Interviewer: The target is Immunity protein 51 of a polymorphic toxin system from Chryseobacterium, with the sequence: MGIILNNNVVWGPKKAISEAFFEDISYIIKDKKDYDILQLEIDKSIFYYTWTLDYRNKSLSDLLLFSSLVDMLIEKFDEIYEDRLNENIIQVYKSSISDLRNILIKSIENY

The starting minibinder is: PLYKPRQDPGHPALYYERRVAFALYELRQPGVSRGHRRDLLRALAIDRRLLVEARRREAERRAAQ

All structures, and all verdicts on whether a mutation helps, harms or preserves binding, are computed rather than measured.

How does the binder fare in round one, with P5N, R18F and R19A?

Designer: It ranks far lower than the start, with no reliable placement on the target. Binder R19 lies against target F47 and hydrogen-bonds to that residue's backbone and to target Y49, which alanine's side chain cannot do. Binder R18 only grazes the target, and P5 has no lasting contact. Losing R19 is a plausible cause, though the mutations come together.

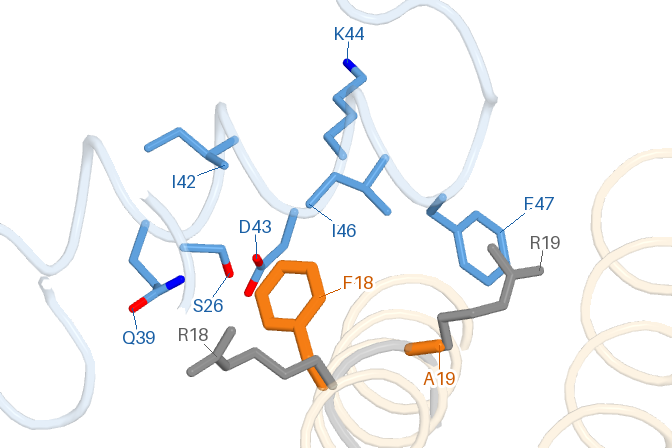
R18F and R19A on the earlier pose near target D43, I46 and F47, with old side chains gray, new ones orange and target residues blue. Each close-up shows one of several predicted models, with close polar atoms joined by dashes; the text follows the consensus of the predictions, so the two can differ.

Interviewer: What about L2R, R18K and E26K?

Designer: That scores far below the start, which remains the parent sequence. Binder L2, in a loop, rests on target A20 and Y81, while E26, in the first helix, hydrogen-bonds to target Y48. Charging a hydrophobic contact or reversing the glutamate's charge could hurt, but the variant's pose is too uncertain to tell.

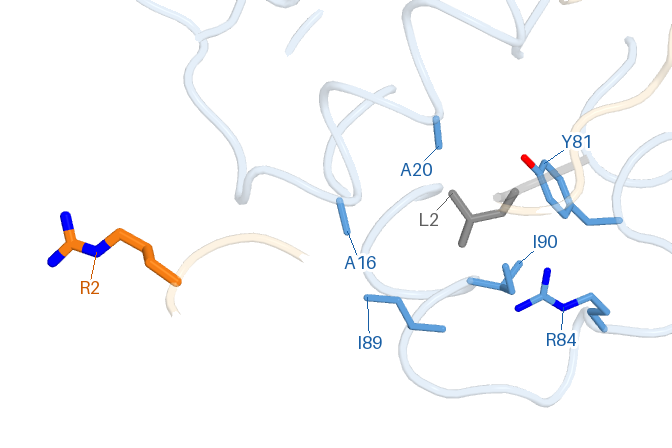
L2R on the earlier pose, with target A20, Y81 and R84.

Interviewer: Round three brings R6H, R18W and H36Y.

Designer: It ranks lower, again without a dependable pose. Binder R6 has no steady partner, but H36, in the second helix, hydrogen-bonds to target Y48. A longer tyrosine might spoil that geometry, and tryptophan may suit the polar surface near binder position 18 poorly.

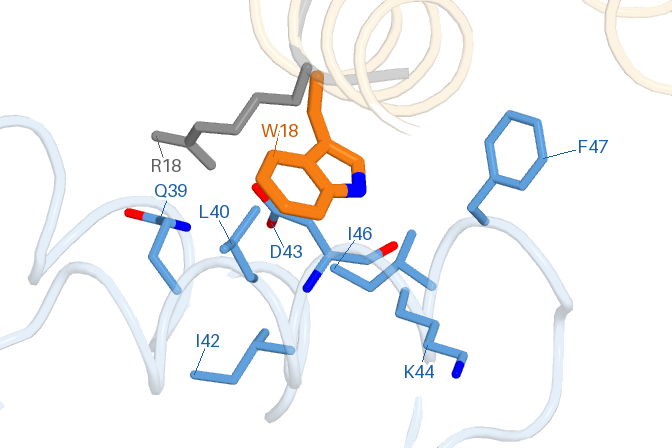
R18W on the earlier pose, with target Q39, D43 and F47.

Interviewer: And R18Y with Y25F?

Designer: The pair scores far below the parent sequence and cannot be placed confidently. Binder Y25, in the first helix, leans on target L40, which phenylalanine could presumably also do. I therefore suspect the loss of positive charge near target D43.

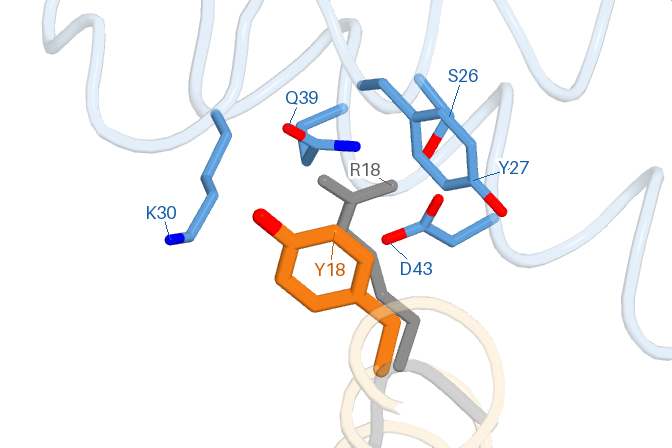
R18Y on the earlier pose, with target S26, K30, Q39 and D43.

Interviewer: How do R19Q, Y25V and E26M do?

Designer: They rank far lower, with no trustworthy pose. The original side chains engage target F47, L40 and Y48, respectively. Glutamine lacks arginine's charge and reach, valine has no ring, and methionine hydrogen-bonds poorly, so the first helix may lose several supports at once.

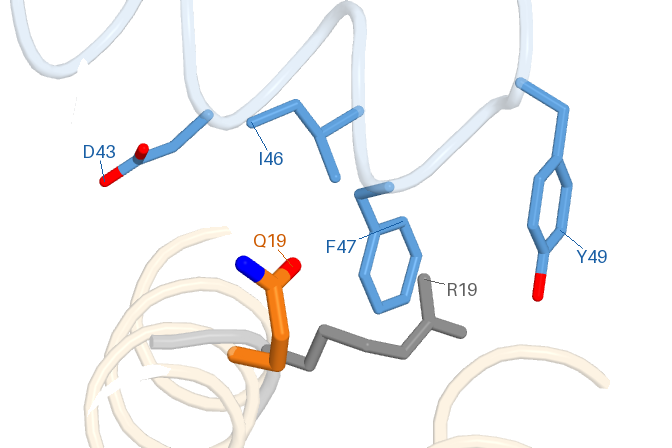
R19Q on the earlier pose, with target I46, F47 and Y49.

Interviewer: Round six pairs L14S with Y15F.

Designer: It ranks about level, and the parent sequence stays. In the binder's first helix, F15 keeps the tyrosine's packing against target E23 and I46, suggesting the hydroxyl is dispensable. Serine gives up leucine's contact with target Y27 and K30, while binder L2 picks up target I89.

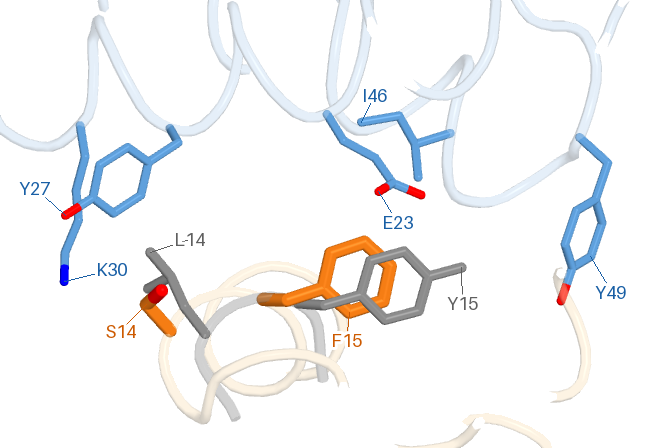
Y15F and L14S, with target E23, Y27, K30 and I46.

Interviewer: What happens with L2F, R18P and F22V?

Designer: The variant scores far below the parent sequence, and its placement is uncertain. Binder F22 nestles among target D43, K44, F47 and Y48, a space valine probably cannot fill. Proline may also disrupt the first helix, leaving the loop mutation's effect unknown.

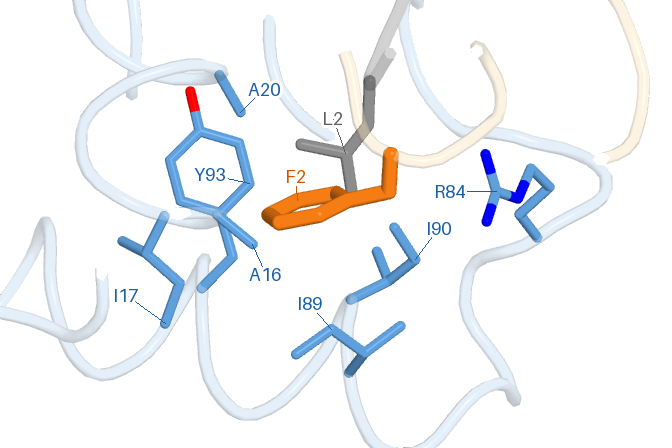
L2F, with target A20, I89, I90 and Y93.

Interviewer: Next are P5S and A43T.

Designer: This ranks higher and becomes the parent sequence. Binder position 43, in the second helix, touches target F47 before and after, and the larger threonine may fit that ring more closely. Binder position 5 has no stable contact either way, and binder Y15 loses target I46, so the contacts do not clearly explain the gain.

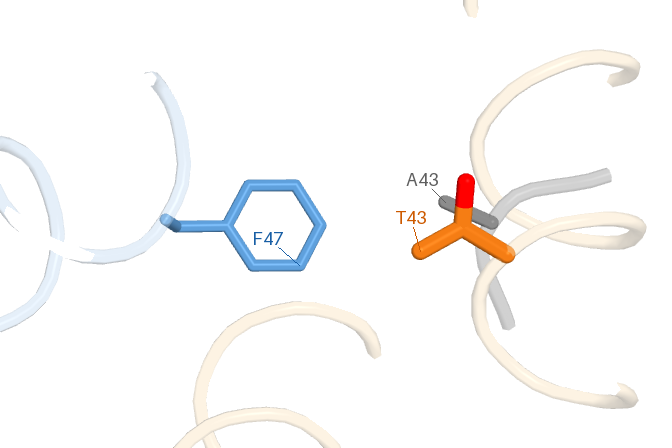
A43T, with target F47.

Interviewer: Round nine has L14E, R18D and F22Y.

Designer: It ranks lower and adopts a different pose. In the parent sequence, binder R18 now hydrogen-bonds to target Q39 and forms a salt bridge with target D43. Aspartate loses both and may be repelled. Binder E14 loses the leucine's packing, and Y22 keeps only target F47 from the phenylalanine's pocket.

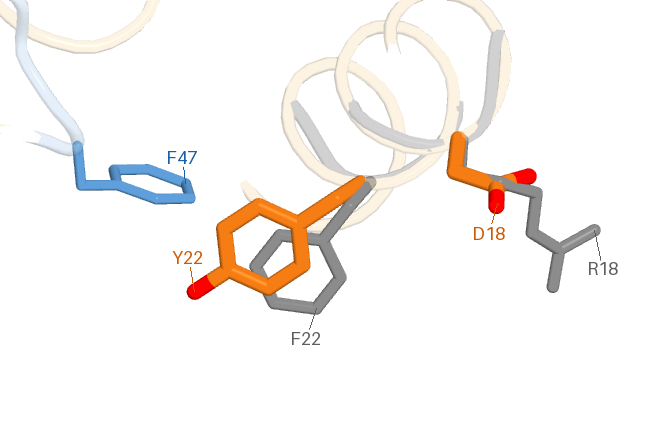
F22Y and R18D beside target F47, with the old binder laid onto the new pose.

Interviewer: What of L2Y, L14M and F22L?

Designer: They score below the parent sequence. Binder position 2 leaves the hydrophobic patch around target A20, I89 and Y93 for target E23, D24 and Y27. Methionine loses target K30, and leucine loses target Y48, perhaps because it covers less than a ring. Binder Y3 gains contacts, including target Y81, apparently without compensating.

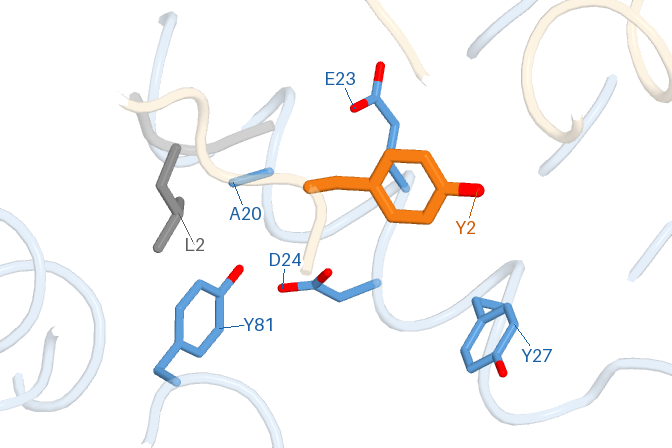
L2Y near target E23, D24 and Y27, with the old binder laid onto the new pose.

Interviewer: And R19E with Y25F?

Designer: That ranks far lower, with no convincing pose. Binder R19 lies on target F47, and an aromatic face generally suits arginine better than a negative glutamate. Still, Y25F, at the contact with target L40, has now accompanied two large drops and cannot be cleared.

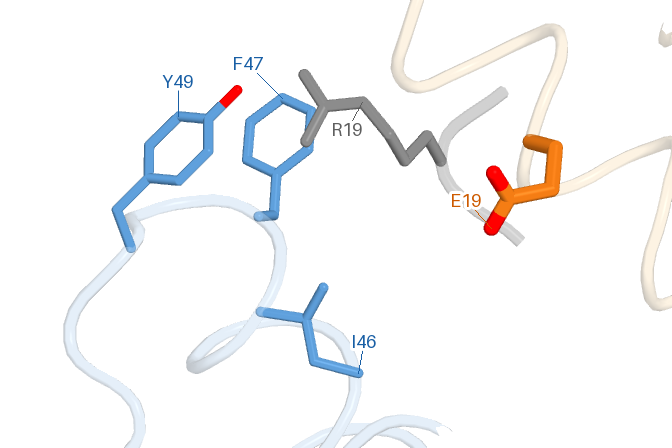
R19E, with target I46, F47 and Y49.

Interviewer: Round twelve combines K4F and L14H.

Designer: It scores above the parent sequence, and both mutations carry forward. Binder F4 reaches target Y81, where lysine has no steady contact. Binder H14 retains the packing on target Y27 and K30 while adding hydrogen bonds to target S26 and the backbone of S26 and Y27. Binder H11 also gains a hydrogen bond to target E23. Either the aromatic packing or the polar contacts could account for the improvement.

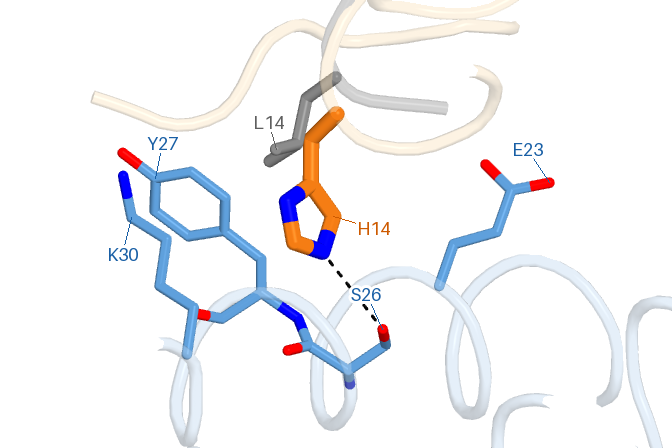
L14H, with target E23, S26, Y27 and K30.

Interviewer: How about F4N, Q7E and A23S?

Designer: They rank lower. Asparagine gives up the packing on target Y81, and binder H14 loses a hydrogen bond to target S26. Binder Q7 only skims target D83, and glutamate finds no partner. In the first helix, serine merely brushes target F47 where alanine packs. Reduced hydrophobic contact is one possible explanation.

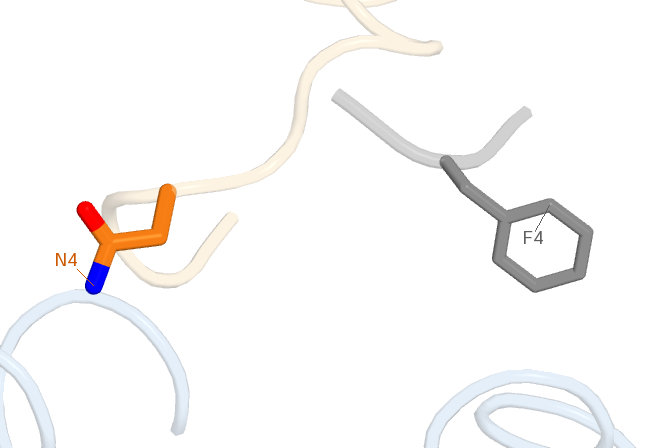
F4N, with the old binder laid onto the new pose and no target residue near enough to draw.

Interviewer: Then come R18Y, Y25N and E26N.

Designer: These score far below the parent sequence and leave the pose unresolved. Tyrosine cannot keep the salt bridge to target D43. The short asparagines may also fail to cover target L40 or reach target Y48.

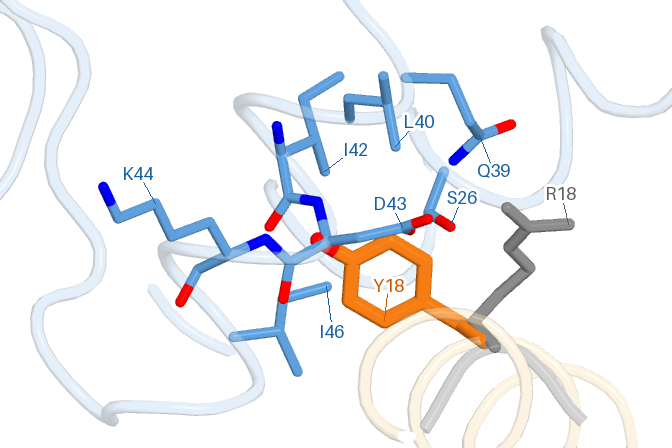
R18Y on the earlier pose, with target Q39, L40 and D43.

Interviewer: What do H11N and R19F give?

Designer: A design that ranks far lower, without a reliable pose. The binder loop's hydrogen bond to target E23 is at risk, as is the arginine's packing on target F47. Phenylalanine might seem a natural partner for that ring, but arginine's charge or flexibility may matter.

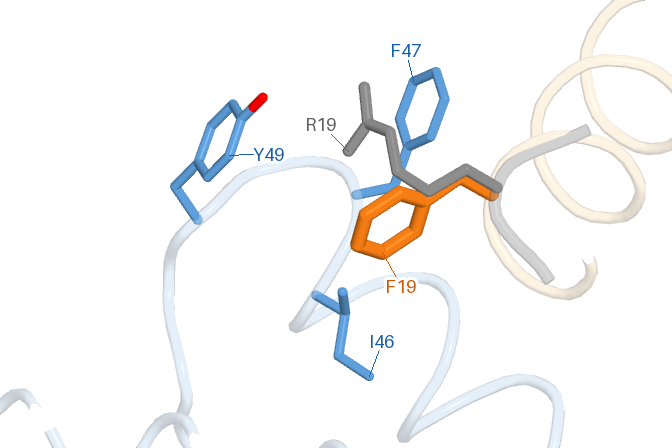
R19F on the earlier pose, with target I46, F47 and Y49.

Interviewer: Round sixteen has L2I and R18E.

Designer: It scores far below the parent sequence, with an uncertain placement. Binder L2, now against target Y27, changes conservatively. The likelier problem is replacing the salt-bridging arginine with a negative charge beside target D43.

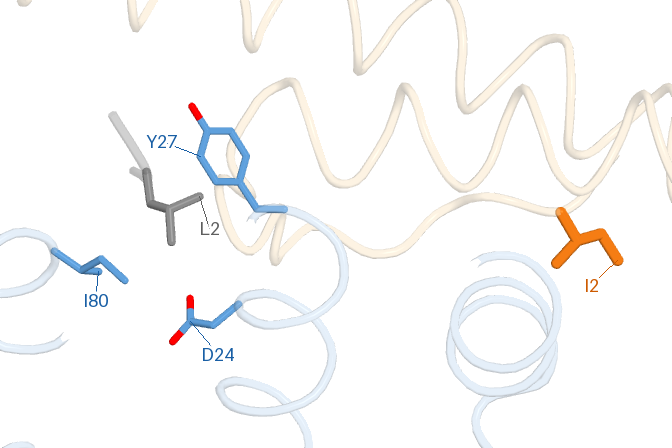
L2I on the earlier pose, with target D24, Y27 and I80.

Interviewer: And H14I with D47V?

Designer: The pair ranks far lower and has no dependable pose. Isoleucine's side chain cannot make the histidine's hydrogen bonds around target S26 and Y27. Binder D47 hardly meets target F47, though valine there could unsettle the second helix.

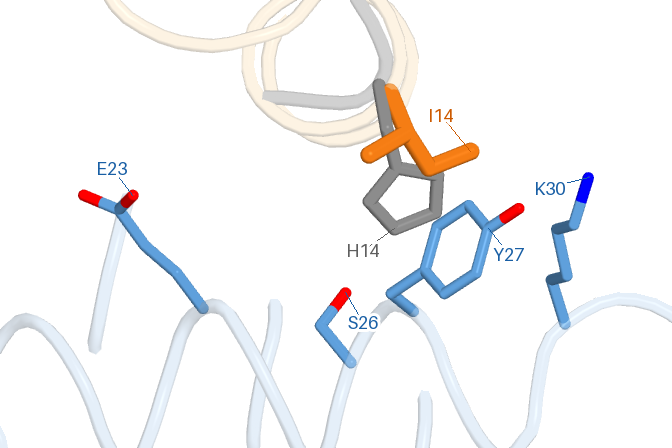
H14I on the earlier pose, with target S26, Y27 and K30.

Interviewer: What about P1I, R6W and R18N?

Designer: They score far below the parent sequence. Binder position 1 stays unengaged, while position 6 goes from grazing target R84 to resting on target A16 and A20. Binder N18 loses target Q39 and the D43 salt bridge, and binder H14 drops a hydrogen bond to target S26. Those losses probably outweigh the new packing.

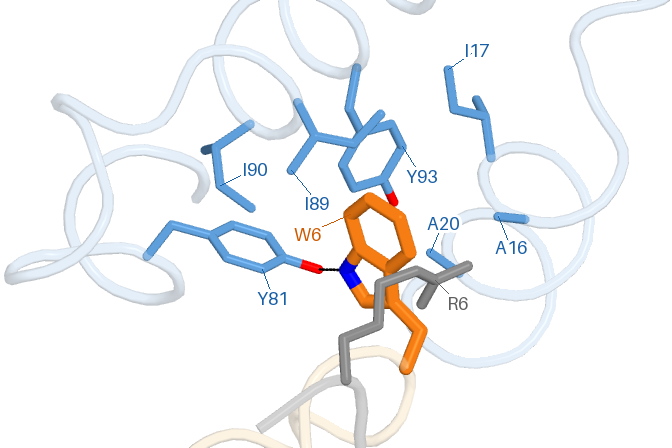
R6W, with target A16, A20, Y81 and Y93.

Interviewer: Round nineteen brings P1N, Q7F and A23S.

Designer: It ranks higher and becomes the parent sequence. The pose shifts, and binder F7 settles against target A20, Y81, I89, I90 and Y93, with a backbone hydrogen bond to target R84. That largely hydrophobic patch plausibly suits a ring, whereas the glutamine only skims target D83. Binder N1 gains a hydrogen bond to target E79's backbone, and binder Y3 engages target D24 and Y27, although binder H11 and H14 lose contacts. A23S loosens the contact with target F47 and also appears in a lower-ranking variant, so F7 seems the likeliest contributor, though it is not isolated.

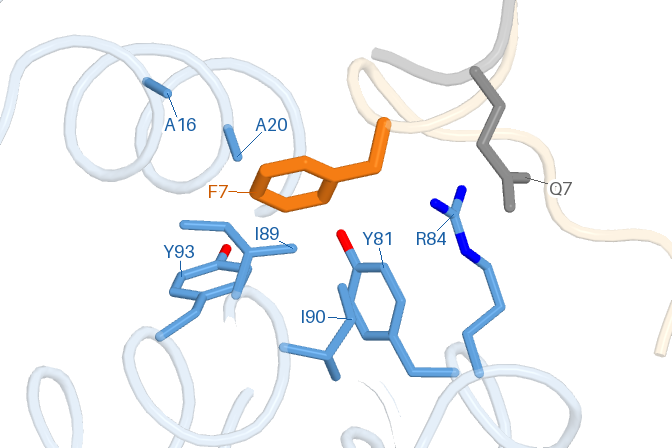
Q7F near target A20, Y81, I89, I90 and Y93, with the old binder laid onto the new pose.

Interviewer: Which design is best overall?

Designer: That one, which ranks far higher than the start and has a confidently predicted interface. It carries P1N, K4F, P5S, Q7F, L14H, A23S and A43T.

Its sequence is: NLYFSRFDPGHPAHYYERRVAFSLYELRQPGVSRGHRRDLLRTLAIDRRLLVEARRREAERRAAQ

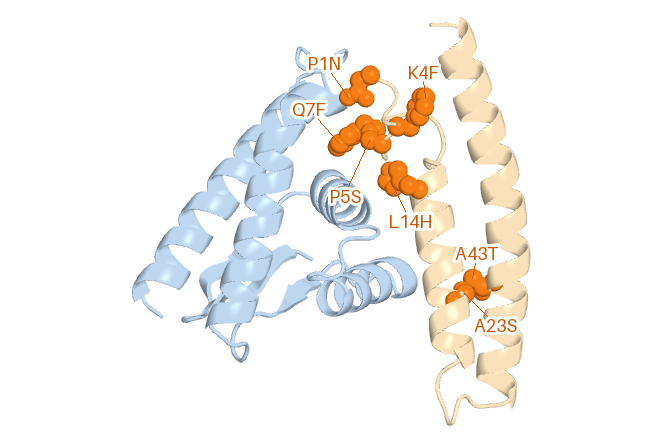
The whole final complex, with the target pale blue, the binder pale orange and side chains that differ from the start as orange spheres.

Interviewer: What does this target want from a binder?

Designer: The predictions favor enclosing target F47 with binder R19, F22, L40 and T43, with phenylalanine at position 22 also reaching target Y48. Alongside, they favor binder R18 paired with target D43, binder Y25 on target L40, and binder H36 hydrogen-bonded to target Y48. An aromatic ring at binder position 15 suits target E23 and I46, and histidine at 14 suits target Y27.

In the binder's loop, they favor F7 in the hydrophobic patch around target Y81 and I89, and Y3 against target D24 and Y27. Binder R6 forms salt bridges with target E19 and E23, and binder D8 with target R84. Binder F4 has no steady contact in the final model, so its role is less certain.

The predictions argue against shrinking the aromatic contacts, placing negative charge beside target D43, or replacing binder R18 or R19. Every variant lacking either arginine ranks lower, although each carries other mutations too.